How do you grip a surface with so little to hold? Our target, an integrase DNA-binding domain-containing protein from Sphingomonadaceae, offers a glycine-rich turn, a few hydrophobic side chains, and a scattering of positive charges that are costly to pull out of water.

Here is the target: MLTDAAVRRIKPRDKAFKTQDMHGMYLLVQPGGGRYWRWDYRHDGKRGTVALGVYPNVSLKEARERRENARKLLEKGINPSSYGKLTRGVAAFRPEIRSPPSPTNG

And here is our starting nanobody: QVQLVESGGGLVQPGGSLRLSCVASGFTISGSDMNWFRQAPGKEREFVAGVTFSGGRTYYADSVKGRFTVSRDDAKNTVYLQMNSLKPEDTGVYYCKRIDPFDLSELWGQGTQVTVSS

The two are predicted to dock like this:
Amino acid sequence: MLTDAAVRRIKPRDKAFKTQDMHGMYLLVQPGGGRYWRWDYRHDGKRGTVALGVYPNVSLKEARERRENARKLLEKGINPSSYGKLTRGVAAFRPEIRSPPSPTNG
Amino acid sequence: QVQLVESGGGLVQPGGSLRLSCVASGFTISGSDMNWFRQAPGKEREFVAGVTFSGGRTYYADSVKGRFTVSRDDAKNTVYLQMNSLKPEDTGVYYCKRIDPFDLSELWGQGTQVTVSS
């Protein structure tokens, strides 16, 4: 089980690694410094993974809340694997979402 | 068609310098963590350097720390790797990698060869 202090002290290594919280939630630490909240779940014999956000933009507390929300979707028969895309679209009403369209192709 | 294209590799003497570029097309890098990896013949691909989208923090493998500098220019959609004090051990194919924190898939470039030899 993680604490805020433990999460702040985690440093990248030469290879990606997971540091577990609870209930299948973990922080995936990339060697390049990315720290990603993930939830690995099982449902009807199938496995899936939900992206819950990026530390520190998403705190440990918020990641736990997002995991619980994804779990509730799973109980209702809704595929929680799409939760990360919805959270990115809804929870990411940040200034960068209001940026102009990409200048590359159309 | 989303792609990463590395350039700037070549043959250089020990102690020399090279600057690699990685240009992204079909997406903007501003929302992605960007990494450099390398692979020597007969070895596994290994992490070299990375720069995060949030806060622009940089991280380095111990073997290159102090010698290599990674940077990003989001306006040019480009990531750079400045390699100084090159050693024969730095020889390999250098790959650019995009990591989108919300996309579980990975995007790799085709690589650029760096050869450090006297």

Every structure and outcome here is computed rather than measured, with binding judged from the interfaces of predicted complexes. Numbering runs sequentially along each chain, not by an antibody scheme.

At the start, the binder's F47, T52 and Y59 cover the target's turn, P31 to G33. Binder D33, I99 and P101 gather around target Y36, while binder E44 and D100 form salt bridges with target K15 and R88. This design is our first running best.

## Mutant 1: Y59->N, F102->S

Following Y59->N and F102->S, the target is predicted to be bound about as well as by the running best. In CDR2, the asparagine gives up target G33 but hydrogen-bonds to the backbone of target P31. In CDR3, the serine only grazes target R88, where phenylalanine rested. Gains and losses may cancel, and we keep the starting design.

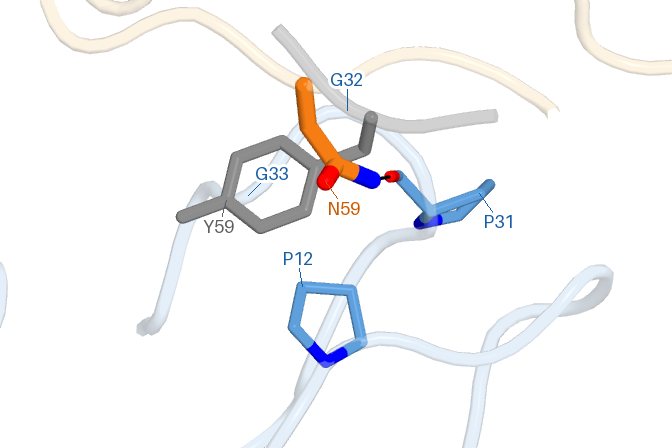
Y59->N beside target P12 and P31 to G33, with the old side chain gray, the new one orange and target residues blue. In every panel, a dashed line is a polar contact in that particular model; some don't hold up in repeat predictions, and the text doesn't count them.

## Mutant 2: G50->L, F102->Y

The variant with G50->L and F102->Y is modelled as a severely compromised binder. Binder G50 lies just off target G32, so a leucine might crowd the turn. With no reliable pose, though, we cannot divide the blame.

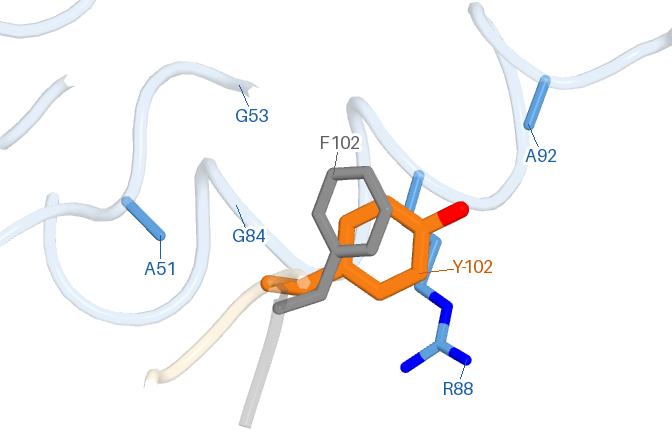
F102->Y laid onto the earlier pose, near target A51, G53 and R88.

## Mutant 3: T52->G, F102->Y

The T52->G, F102->Y mutant is expected to bind less avidly than the running best. Glycine removes the CDR2 side chain that lies against target G33, which could matter, but again the complex is too uncertain to read.

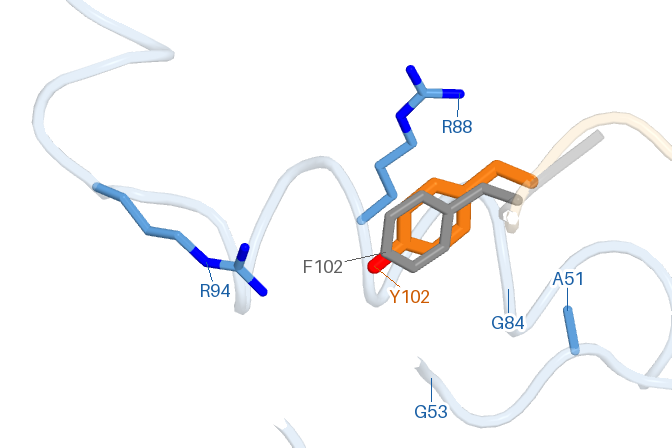
F102->Y superimposed on the earlier pose, with target A51, G84 and R88.

## Mutant 4: N35->D, R57->D

With N35->D and R57->D, we predict that the target is bound better than by the running best. Binder R57 sat close to target R35, positive against positive. Aspartate hardly reaches that arginine, so relief of repulsion is a plausible explanation, though the mutations are not separated. In CDR1, position 35 only brushes target G32, before and after. The pose shifts, letting the backbones of binder P101 and F102 hydrogen-bond to target R38. We carry both mutations forward.

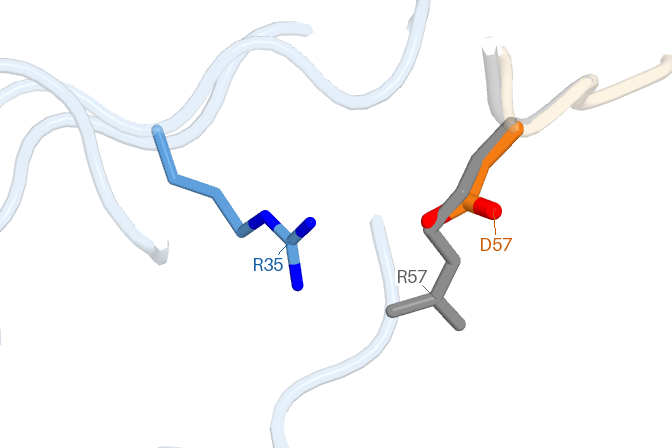
R57->D and target R35, with the old binder laid onto the new pose.

## Mutant 5: F27->L, D33->E

The F27->L, D33->E variant behaves in prediction as a much poorer binder. Position 27 makes no lasting target contact either way. The longer acid at 33 keeps its hydrogen bond to target Y36 and adds others to the backbone of target G32 and G34. But the binder moves: its S54 loses target N57, and its P101 loses target Y36 and R38. New hydrogen bonds need not repay what is lost elsewhere.

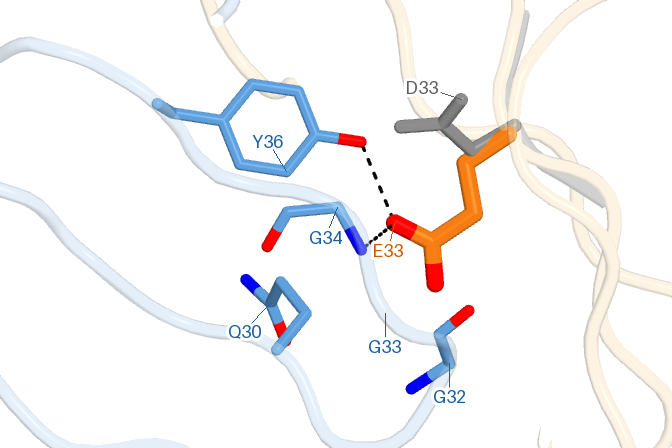
D33->E with target G32, G34 and Y36.

## Mutant 6: S54->W, D103->Y

The S54->W, D103->Y mutant is predicted to bind less tightly than the running best. Tryptophan trades serine's hydrogen bond to target N57 for packing against target P56, N57 and I97. Tyrosine brings a previously unengaged CDR3 position onto target R88. The pose shifts and the backbone bonds to target R38 disappear, perhaps the price of the added bulk.

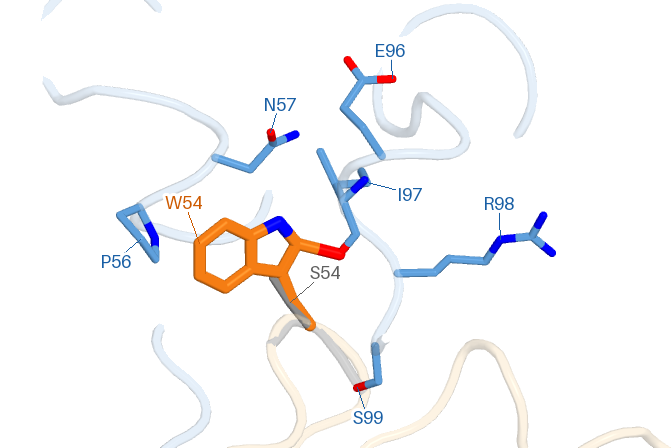
S54->W near target P56, N57 and I97, with the old binder laid onto the new pose.

## Mutant 7: F27->L, T28->F

After F27->L and T28->F, computed binding falls far below that of the running best. Neither CDR1 position holds the target, before or after, yet the pose changes and binder P101 loses target Y36, R38 and V54. An effect on loop shape is possible, but direct contacts don't explain it.

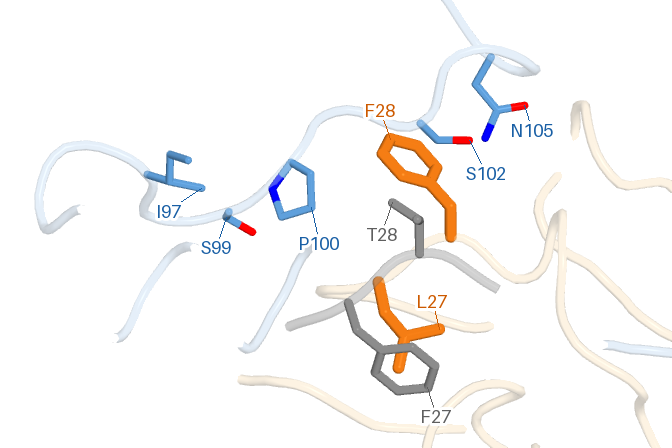
T28->F and F27->L, with target I97, S99 and P100.

## Mutant 8: F27->W, D33->G

The variant carrying F27->W and D33->G is modelled as badly compromised. Glycine cannot supply aspartate's side-chain hydrogen bond to target Y36, and tryptophan may disturb CDR1. We have no dependable structure to check either idea.

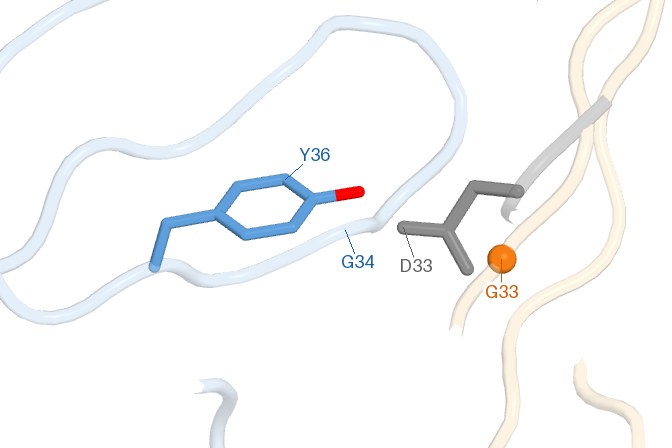
D33->G with target G34 and Y36.

## Mutant 9: S105->R, E106->T

We expect the S105->R, E106->T mutant to bind far less avidly than the running best. Neither original CDR3 residue consistently touches the target, and the mutant cannot be placed with confidence, so contacts offer no answer. Both mutations make the binder more positive, which may suit this basic site poorly.

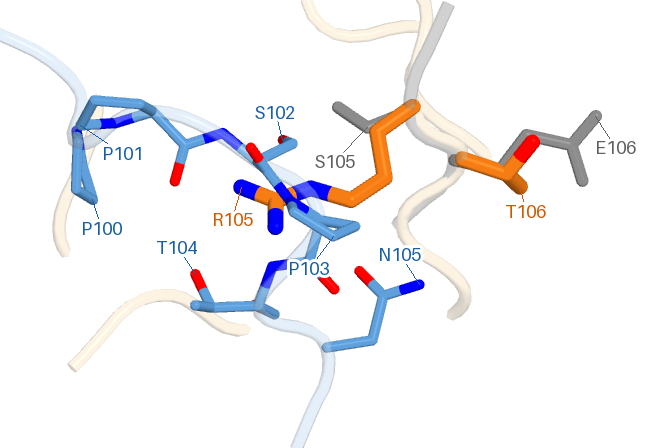
E106->T and S105->R laid onto the earlier pose, with target P100 to N105.

## Mutant 10: S54->L, F102->Y

Following S54->L and F102->Y, the target is predicted to be bound better than by the running best. Leucine gives up the hydrogen bond to target N57 and instead lies against it and the hydrophobic target V54. Tyrosine keeps the backbone bond to target R38 and the packing against target A51 and R88, although binder P101 loses its own bond to that R38.

Notice that F102->Y also appeared in two losing mutants: a pair's result is not a verdict on each member. Both mutations join the running best.

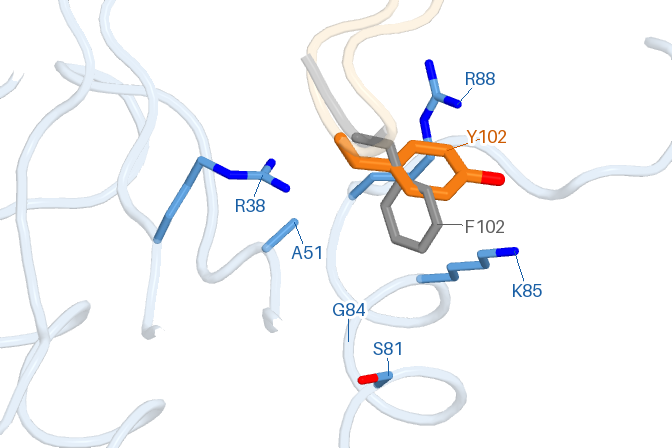
F102->Y among target R38, A51, K85 and R88.

## Mutant 11: D57->E, Y59->W

The D57->E, Y59->W variant is modelled as an improved binder. With one more methylene, the acid at 57 now forms a salt bridge with target R35. Tryptophan covers target P12, G32 and G33 as tyrosine did, and its broader ring may suit the exposed glycine backbone. Either could supply the gain, and we keep both.

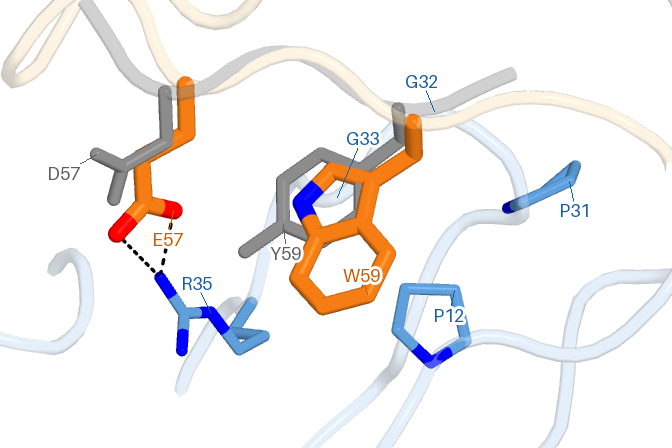
Y59->W and D57->E with target P12, G32, G33 and R35.

## Mutant 12: G50->D, D103->Q

The G50->D, D103->Q mutant is expected to bind much more weakly than the running best. No trustworthy pose emerges. Binder D103 had no stable contact, so suspicion falls on position 50, where aspartate would put bulk and charge beside target G32.

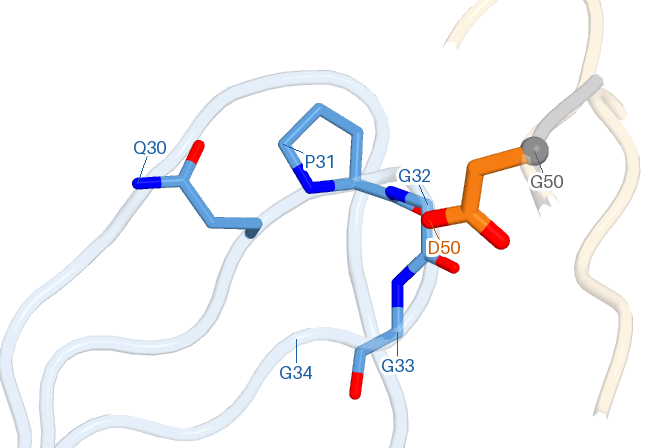
G50->D laid onto the earlier pose, beside target Q30 to G34.

## Mutant 13: I99->T, Y102->D

With I99->T and Y102->D, predicted binding is worse than for the running best. Threonine retains target Y36 but loses target Q30. Aspartate gives up the ring's packing against target A51, V54 and R88, along with the backbone bond to target R38, and binder P101 leaves target V54. Evidently an added acid is no guarantee, even near arginines.

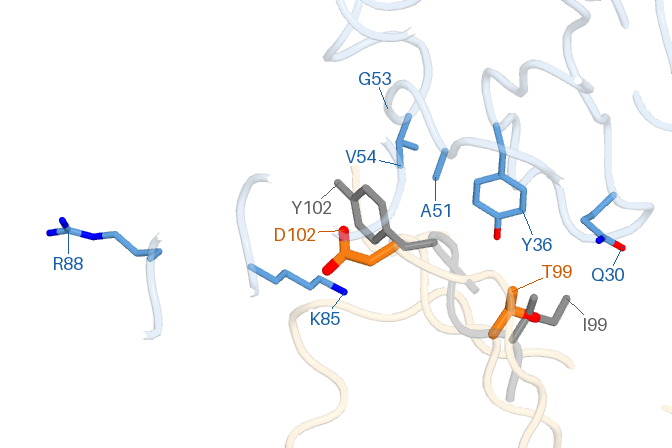
Y102->D and I99->T with target Q30, Y36, A51, V54 and R88.

## Mutant 14: W59->Y, Y102->R

The W59->Y, Y102->R variant behaves in prediction as a compromised binder. Tyrosine at 59 touches the same residues as tryptophan. The visible loss is at 102, where arginine merely skims target A51 and the bond to target R38 is gone. Repulsion from the target's arginines may contribute.

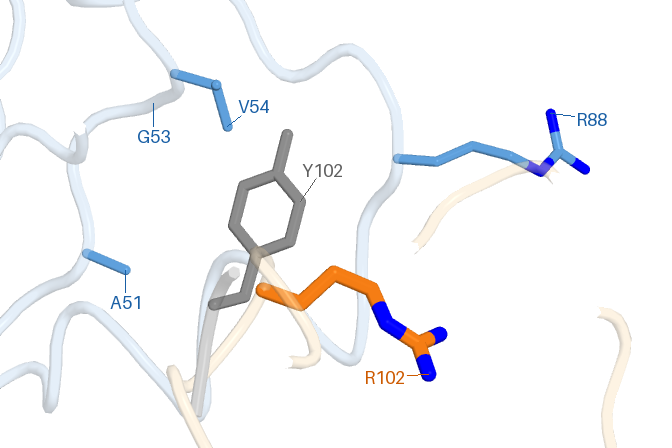
Y102->R with target A51, G53, V54 and R88.

## Mutant 15: G50->D, L54->V

The G50->D, L54->V mutant is predicted to bind far less avidly than the running best. The shorter valine might reach target V54 and N57 less well, but we have no credible pose to inspect. That has now happened with each replacement of binder G50, whatever its partner, suggesting little room beside the turn.

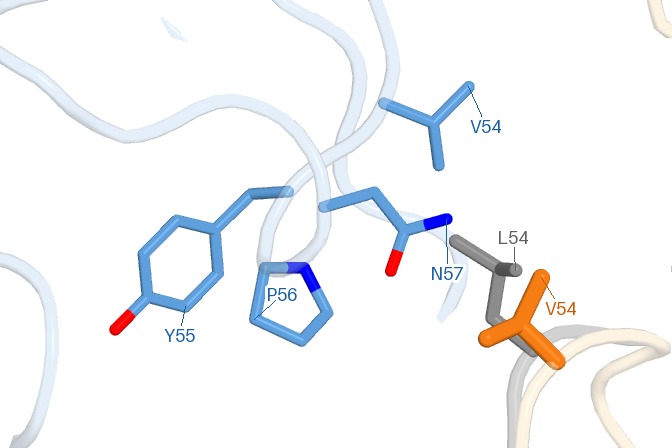
Binder L54->V laid onto the earlier pose, with target V54 to N57.

## Mutant 16: I99->A, Y102->F

After I99->A and Y102->F, we expect the target to be bound far worse than by the running best. Alanine makes a backbone hydrogen bond to target Y36 but loses isoleucine's packing there and against target Q30. Phenylalanine still meets target V54 and R88, without the bond to target R38. The pose shifts, and binder L104 leaves target L28 and Y36. Since earlier designs accommodate F102, the smaller residue at 99 is the likelier cause.

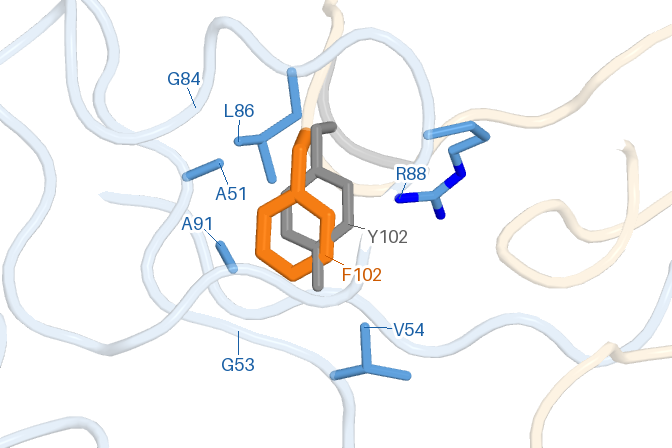
Y102->F with target A51, G53, V54 and R88.

## Mutant 17: T52->I, W59->Y

The T52->I, W59->Y variant is modelled as a greatly weakened binder. Both positions keep their partners, including target G33, yet the binder shifts and its Y102 loses target R38 and A51. Perhaps the larger isoleucine changes how CDR2 sits, but the local contacts don't settle it.

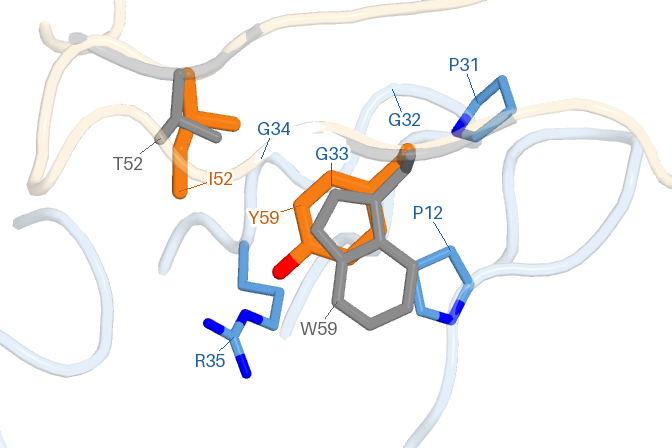
W59->Y and T52->I near target P12, G32 and G33, with the old binder laid onto the new pose.

## Mutant 18: E57->S, P101->K

The E57->S, P101->K mutant is expected to bind much less tightly than the running best. Serine forfeits the salt bridge to target R35. Lysine loses proline's fit against target Y36 and scarcely reaches target V54, and it may also loosen CDR3. As the pose moves, binder Y102 loses target R38 and A51, and binder L104 loses target L28.

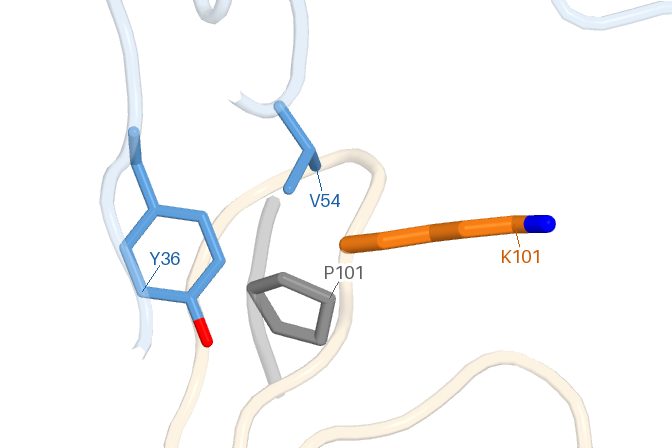
P101->K with target Y36 and V54.

## What this target wants

The overall best is mutant 11, with a confidently modelled interface and far better predicted binding than the start. Its net changes are N35->D, S54->L, R57->E, Y59->W and F102->Y.

Here is its sequence: QVQLVESGGGLVQPGGSLRLSCVASGFTISGSDMDWFRQAPGKEREFVAGVTFLGGETWYADSVKGRFTVSRDDAKNTVYLQMNSLKPEDTGVYYCKRIDPYDLSELWGQGTQVTVSS

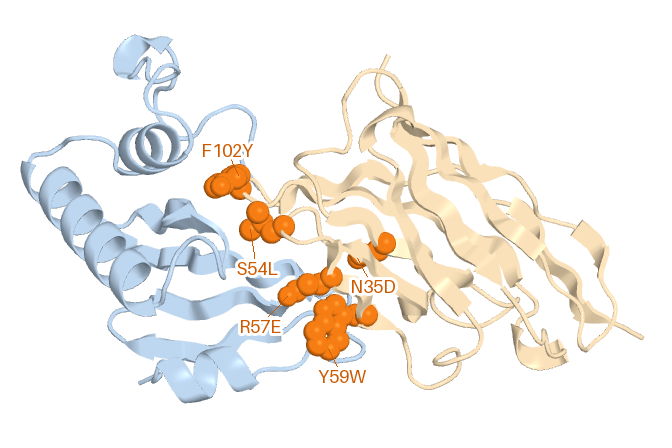
The whole final complex, with the target pale blue, the binder pale orange and side chains that differ from the start as orange spheres.

Because the mutations come in pairs, our preferences for single positions are inferences. At the target's turn, the predictions favor aromatic cover from binder F47 and W59, with glycine at 50 and threonine at 52. Around target Y36, they favor the binder's short acid D33 and its nonpolar I99, P101 and L104. Target V54 is met by binder F53, L54 and Y102, whose backbone also bonds to target R38. A ring at 102 fares better than a charge, although serine is tolerated in one early pairing.

The predictions also favor acids that reach a partner: binder E44, E57 and D100, opposite target K15, R35 and R88. They disfavor added positive charge, a side chain at 50, a smaller one at 99, and the changes tried at binder F27 and D33. And they warn against gaining a local contact at the cost of CDR3's hold on target Y36 and R38.